The target is aspartate carbamoyltransferase from Pseudomonadota. Its binding site combines one face of a helix with neighbouring strands and loops.

Target sequence: MLKTTTSSLVLLTCVSGVNAQAMDHSRMDHGARMATMALGQRQAEVAQRGKDVMPFSLAATTHIFTKTAQGGVQQVVVKDVRDAEQVRLTRLHLQEIRDQFLKGDFSGPTRIHGQDMPGLAELKAARPGQIVITYKDIDKGAELSYATGNGSLASALHQWFDAQLTDHGKDAMAGHAGHGDTKKP

Starting binder, a helical minibinder of 63 residues: SFGKLIQEILRTAERGDLRETLAQLAELFRRMAEEPEGEETPDDRAFIAAHAARILAAVLRRQ

The target's helix supplies Arg98 and Leu102, its strands supply Val132 to Tyr135 and Ala147, and its loops add Gln70, Arg127 to Ile131, and Thr148 to Asn150. The binder meets this surface mainly with helices 1 and 3. All structures and binding effects here are computed rather than measured, and may be mistaken.

Each variant is made from the current lead, initially the starting binder, and compared with it.

## Variant 1

Suppose Ile6 to His and Leu10 to Val are present in helix 1. Is the binder predicted to become poorer?

Result: No, a far better one, and both edits carry forward. Ile6 only grazes the target's Gly129, whereas His6 rests against Val132. Val10 keeps leucine's contact with Val132 and adds Thr134. The binder's Gln7 also gains a hydrogen bond to the target's Ile133 backbone. Helix 1 may sit better against the strand, but neither edit can be credited alone.

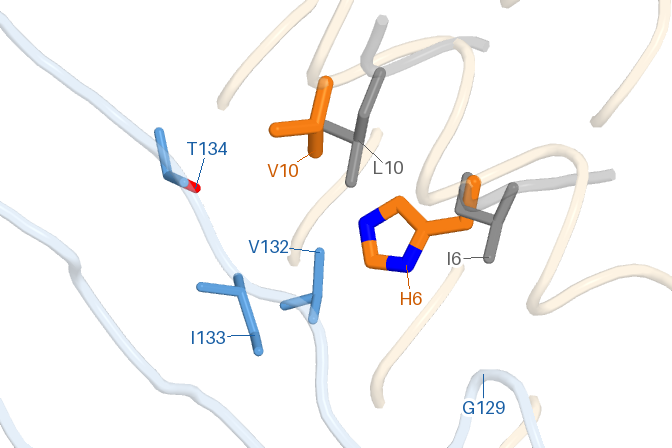
Ile6 to His and Leu10 to Val, with old side chains gray, new ones orange, and target residues including Gly129, Val132 and Thr134 blue. Each close-up shows one of several predicted models, with close polar atoms joined by dashes; the description keeps to bonds found in a majority of the models.

## Variant 2

How would you summarise the predicted consequence of Gln7 to Phe in helix 1?

Result: Greatly reduced binding. Both side chains touch the target's Leu102, but the ring cannot make glutamine's hydrogen bond to the Ile133 backbone, a likely cost. The binder's Val10 also loses contact with target Val132.

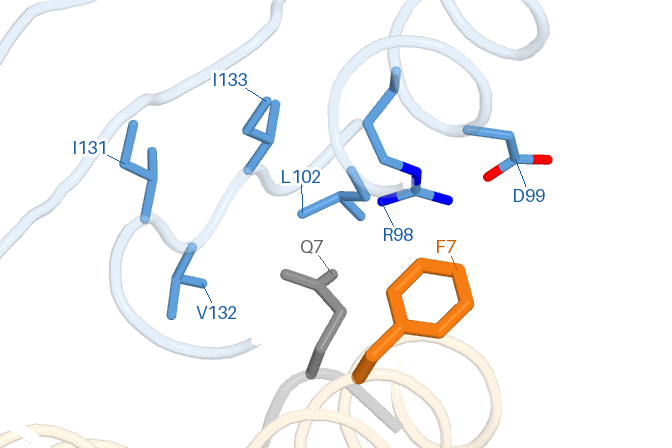
Gln7 to Phe, with target Leu102, Val132 and Ile133.

## Variant 3

What's the verdict on His51 to Leu in helix 3?

Result: Unfavourable, with much weaker predicted binding. His51 lies against the target's Val132, while the variant cannot be placed reliably on the target. Leucine could in principle pack against valine too, so that contact does not explain the loss.

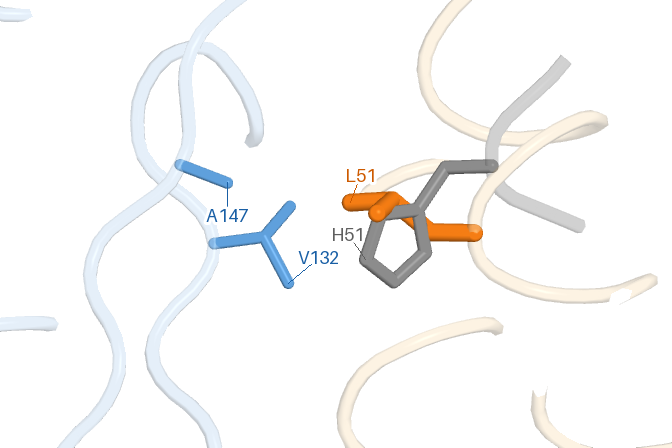
His51 to Leu, with target Val132 and Ala147.

## Variant 4

Where does Phe47 to Val with Arg54 to Tyr, both in helix 3, land relative to the current lead?

Result: Far below it in predicted binding. Phe47 spans the target's Gln70, Val132, Ala147, Thr148 and Gly149, while Arg54 just brushes Gln70. The variant has no dependable bound model. Valine may be too small to cover the ring's patch, though the edits are not tested separately.

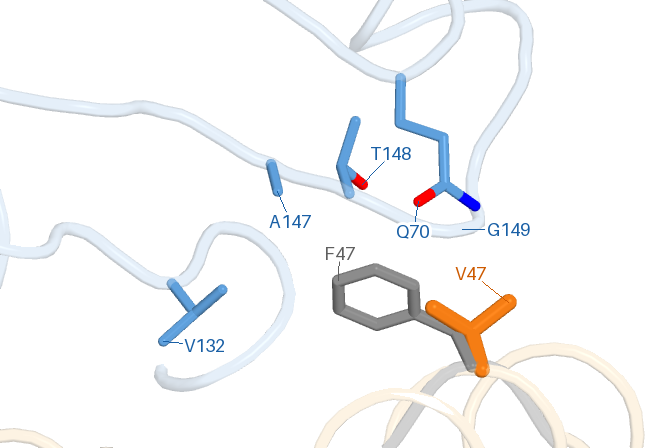
Phe47 to Val, overlaid on the earlier design's pose, with target Gln70, Val132 and Ala147 to Gly149.

## Variant 5

Suppose helix 1 carries Glu14 to Leu. Would a poorer binder be expected?

Result: Yes, a much poorer one. Glu14 forms a salt bridge with the target's Arg98, lies against Thr134 and Tyr135, and hydrogen-bonds to the Tyr135 backbone. The variant's placement is uncertain, but leucine's side chain can make neither polar interaction, which probably matters.

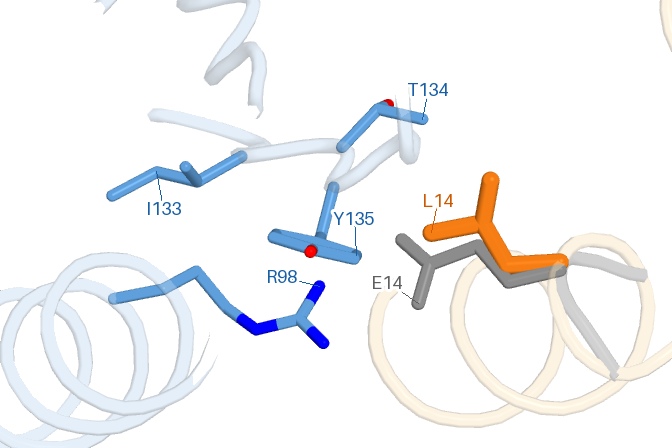
Glu14 to Leu, overlaid on the earlier design's pose, with target Arg98, Thr134 and Tyr135.

## Variant 6

What, in brief, is the computed consequence of Glu14 to Ile?

Result: Sharply reduced binding. Again no reliable complex emerges. Two differently shaped hydrophobic residues fare alike, suggesting that this position needs glutamate's polar interactions beside the target's Arg98.

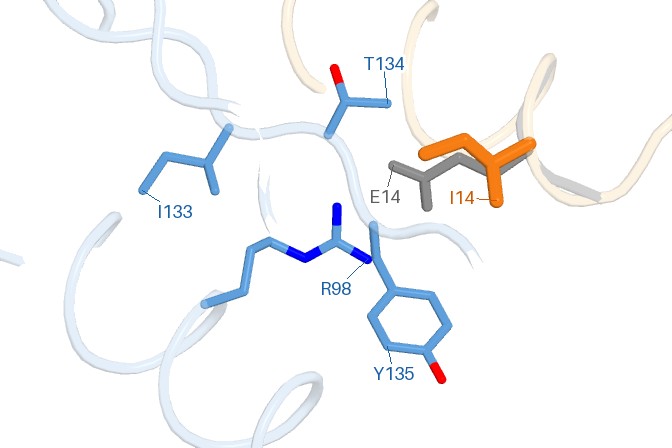
Glu14 to Ile, overlaid on the earlier design's pose, with target Arg98, Thr134 and Tyr135.

## Variant 7

What's the verdict on Gly3 to Ser with Gln7 to Met, both in helix 1?

Result: Unfavourable, with far weaker modelled binding. The new contacts cannot be assigned with confidence. Methionine lacks the amide that bonds to the target's Ile133 backbone, and serine adds bulk where Gly3 skims target Gly129. Either edit could contribute.

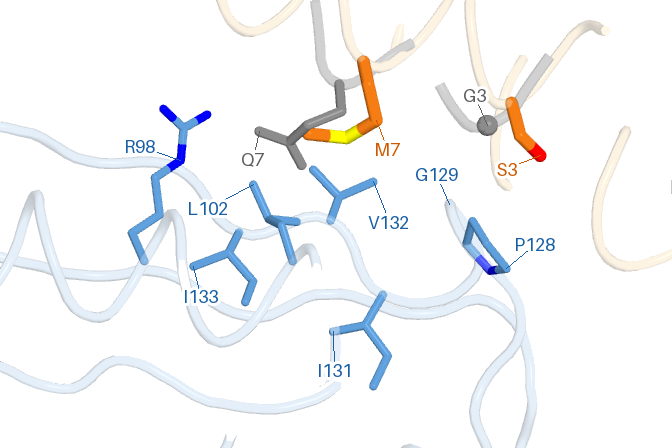
Gly3 to Ser and Gln7 to Met, with target Leu102, Gly129 and Ile133.

## Variant 8

Where does Gln7 to Glu land relative to the current lead?

Result: About on par in predicted binding, and the edit is not kept. Glu7 still touches the target's Leu102 but loses the Ile133 hydrogen bond, and binder His6 and Val10 lose contact with Val132. Glutamate's similar shape, or new helix 3 contacts with target Gly129 and Gln130, may compensate. The hydrogen bond alone therefore cannot explain this position's preferences.

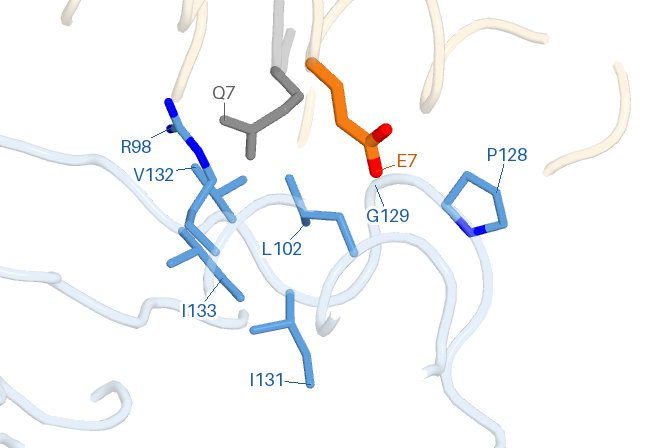
Gln7 to Glu, with target Leu102, Val132 and Ile133.

## Variant 9

Suppose Asp44 to Glu is present in helix 3. Is the binder predicted to become poorer?

Result: No, a better one, and it becomes the current lead. Asp44 hydrogen-bonds to the target's Gln130. Glu44 keeps that bond, forms a salt bridge with Arg127, hydrogen-bonds to Asn150 and lies against Gly149 and Asn150. One extra methylene seems to let the acid reach both loops. The binder's Glu39 also gains a salt bridge to Arg127.

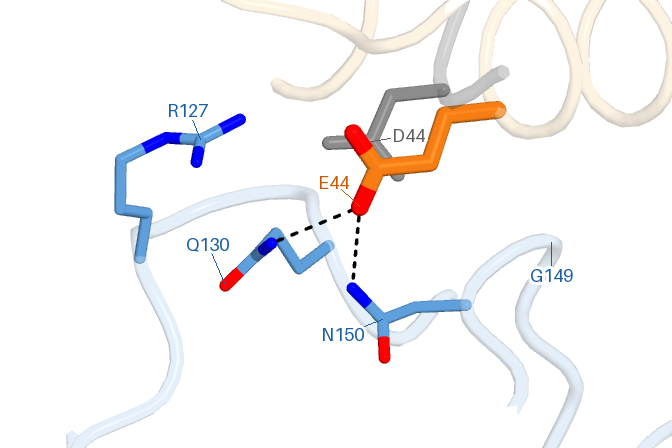
Asp44 to Glu, with target Arg127, Gln130, Gly149 and Asn150.

## Variant 10

How would you summarise the predicted effect of Arg11 to Leu in helix 1?

Result: Enhanced binding, and the edit carries forward. Arg11 pairs with the target's Asp99 but also sits near its positively charged Arg98. Leu11 instead rests against Arg98. Relief of repulsion and new packing plausibly outweigh the lost salt bridge, along with binder Glu14's lost Thr134 contact and Tyr135 hydrogen bond.

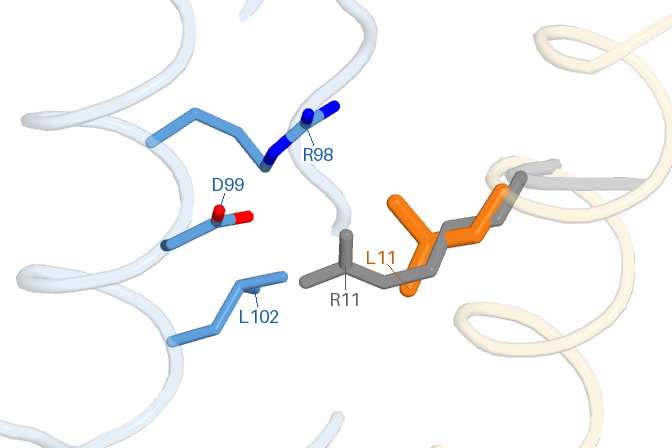
Arg11 to Leu, with target Arg98, Asp99 and Leu102.

## Variant 11

What's the verdict on Gln7 to Leu?

Result: Unfavourable, with much weaker computed binding. Leu7 retains the target's Leu102 but loses Val132 and the Ile133 hydrogen bond. Binder His6 and Val10 lose their strand contacts too. Taken with the other substitutions here, this suggests that a polar side chain shaped like glutamine helps seat the helix.

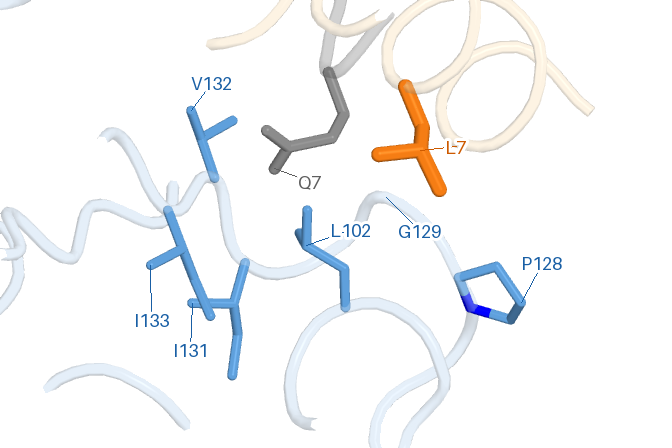
Gln7 to Leu, with target Leu102, Val132 and Ile133.

## Variant 12

Where does Glu44 to Gly stand against the current lead?

Result: Below it in predicted binding. Glycine makes no lasting target contact, giving up the links to Arg127, Gln130, Gly149 and Asn150. The binder's Glu39 also loses a backbone hydrogen bond with Arg127, so the hold on these loops probably loosens.

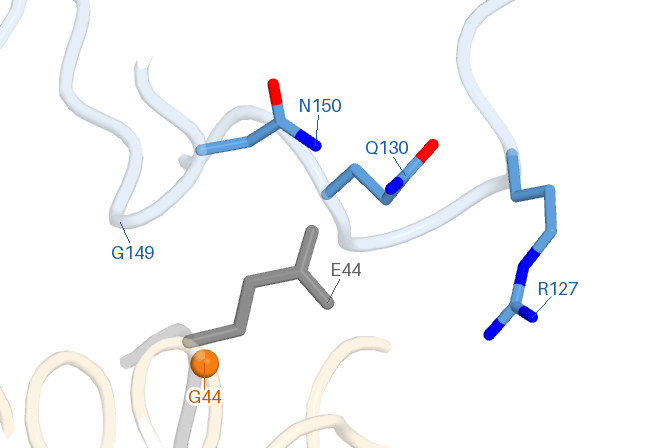
Glu44 to Gly, with target Arg127, Gln130, Gly149 and Asn150.

## Variant 13

Suppose Ser1 to Met is present at the binder's amino terminus. Would a poorer binder be expected?

Result: Yes, a poorer one. Ser1 hardly reaches the target's Pro128, and Met1 finds no stable partner. The binder's Glu14 even regains its hydrogen bond to target Tyr135, so the contacts leave this outcome unexplained.

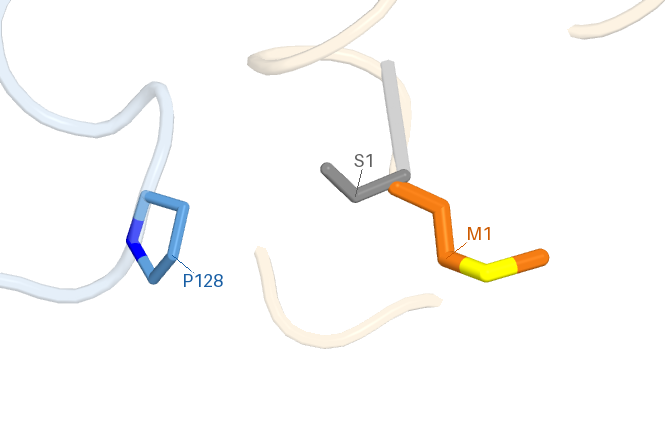
Ser1 to Met, with target Pro128.

## Variant 14

What, in brief, is the modelled consequence of Gly3 to Ala?

Result: Reduced binding. Alanine makes fuller contact with the target's Gly129, but binder Lys4 loses target Pro128, and His6 and Gln7 lose Val132. The added methyl group may wedge helix 1 away from the surface.

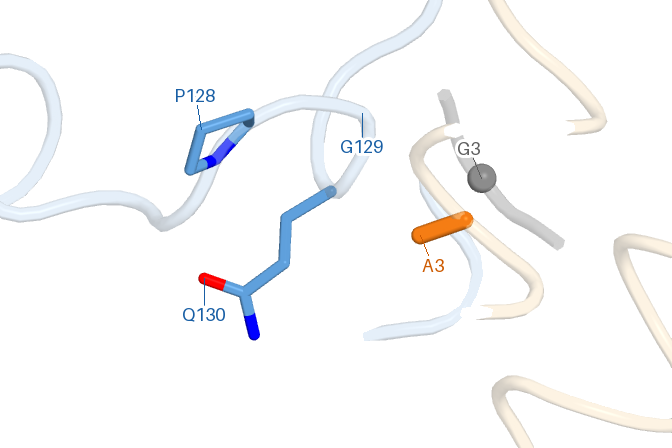
Gly3 to Ala, with target Pro128, Gly129 and Gln130.

## Variant 15

What's the verdict on Glu14 to Asp with Phe47 to His?

Result: Unfavourable, with far weaker predicted binding. No trustworthy bound arrangement emerges. Aspartate may be too short for glutamate's contacts with the target's Arg98 and Tyr135, and histidine too small or polar for the patch around Val132 and Ala147. Their effects cannot be separated.

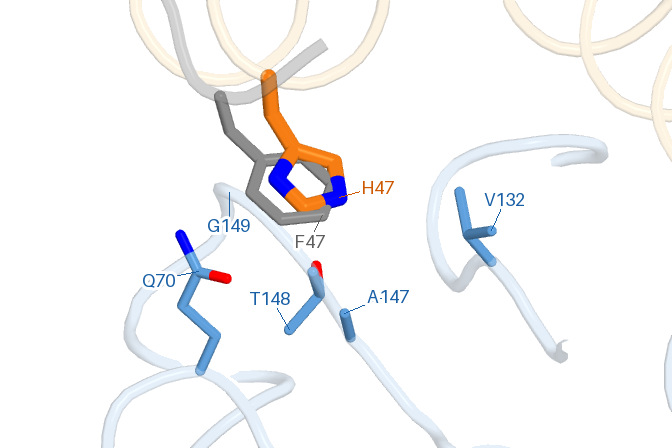
Phe47 to His, with target Gln70, Val132 and Ala147 to Gly149.

## Variant 16

Where does Asp43 to Glu with Glu44 to Asp, both in helix 3, land relative to the current lead?

Result: Far below it in computed binding. Either acid at position 43 only grazes the target's Gly149. Asp44 keeps Arg127 and Gln130 but loses Gly149 and Asn150, and binder Glu39 loses its salt bridge. This fits a need for reach at position 44, although Glu43 may share the cost.

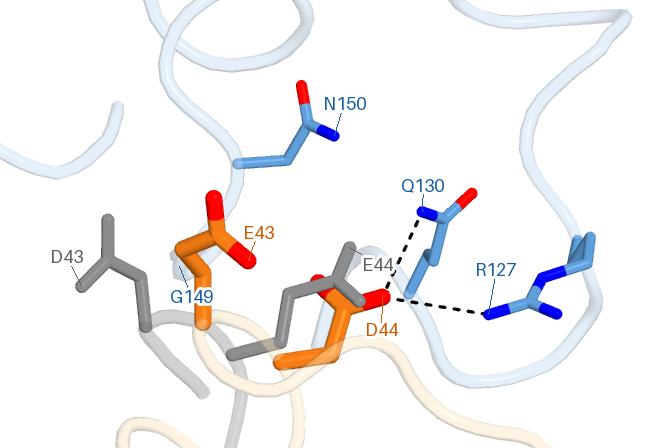
Asp43 to Glu and Glu44 to Asp, with target Arg127, Gln130, Gly149 and Asn150.

## Variant 17

Suppose Glu44 to His is present. Is the binder predicted to become poorer?

Result: Yes, a much poorer one. Histidine merely leans on the target's Gln130, without glutamate's salt bridge or hydrogen bonds. A bulky ring lacking negative charge appears ill suited to these polar loops.

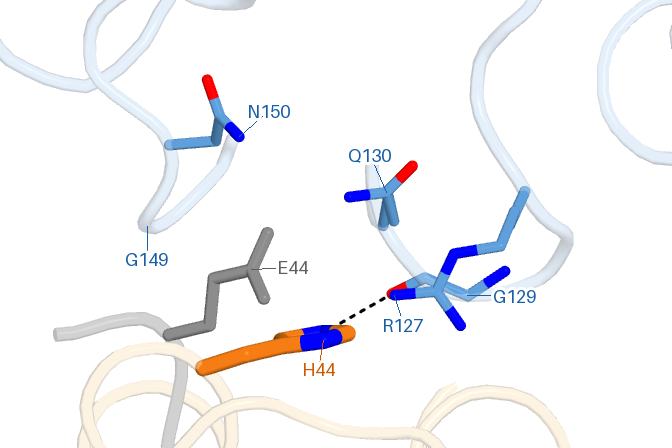
Glu44 to His, with target Arg127, Gln130 and Asn150.

## Variant 18

How would you summarise the predicted effect of Val10 to Trp in helix 1 with Glu39 to Trp in a binder loop?

Result: Reduced binding. Trp10 touches the target's Val132 and Thr134, as valine does. Trp39 lies against Arg127 and Gln130 but gives up Glu39's salt bridge and backbone hydrogen bond with Arg127. Binder Glu44 also loses its salt bridge, and His51 trades target Val132 for a hydrogen bond to Gln70. Lost charge pairing is a plausible cause, but neither edit is isolated.

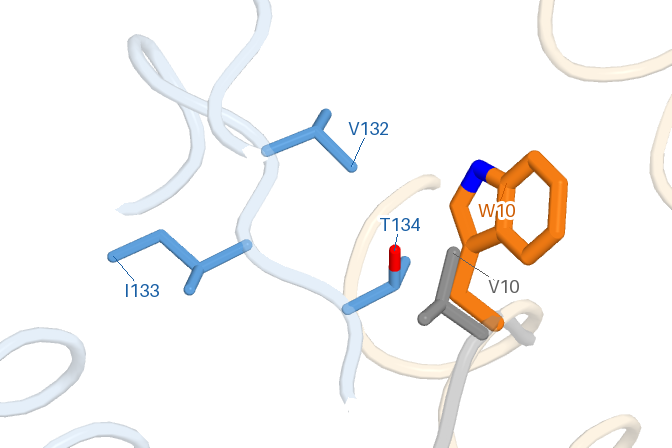
Val10 to Trp, with target Val132, Ile133 and Thr134.

## What the predictions favour

The best design is variant 10, which carries Ile6 to His, Leu10 to Val, Arg11 to Leu and Asp44 to Glu. It is predicted to bind far better than the start, with a confidently modelled interface.

Final sequence: SFGKLHQEIVLTAERGDLRETLAQLAELFRRMAEEPEGEETPDERAFIAAHAARILAAVLRRQ

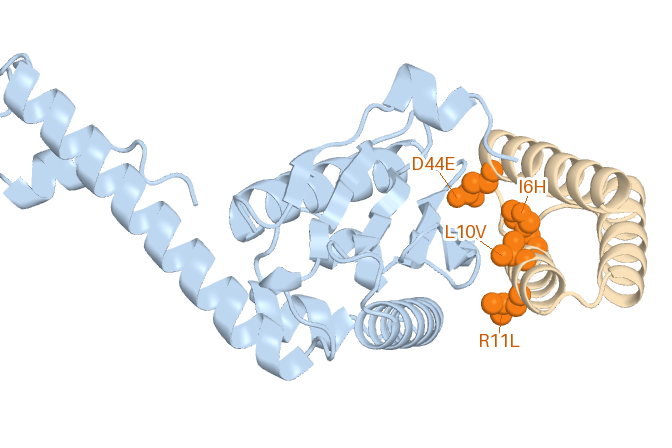
The final complex, with the target pale blue, the binder pale orange, and side chains that differ from the start as orange spheres.

On binder helix 1, the predictions favour His6 and Val10, tested as a pair, against the target's Val132. Position 7 suits glutamine, or about equally glutamate, beside Leu102. The target's Arg98 is best met by uncharged Leu11 and negatively charged Glu14.

On helix 3, they favour the long acid Glu44 spanning the target's Arg127, Gln130 and Asn150, with the binder's loop residue Glu39 also pairing with Arg127. Phe47 supplies a broad hydrophobic ring over Val132 and Ala147 to Gly149, and His51 is preferred to leucine beside Val132.

The predictions argue against hydrophobic replacements at binder positions 7 and 14, a positive charge at 11, and shorter side chains or histidine at 44. They also disfavour added bulk at Gly3 and, for unclear reasons, methionine at position 1.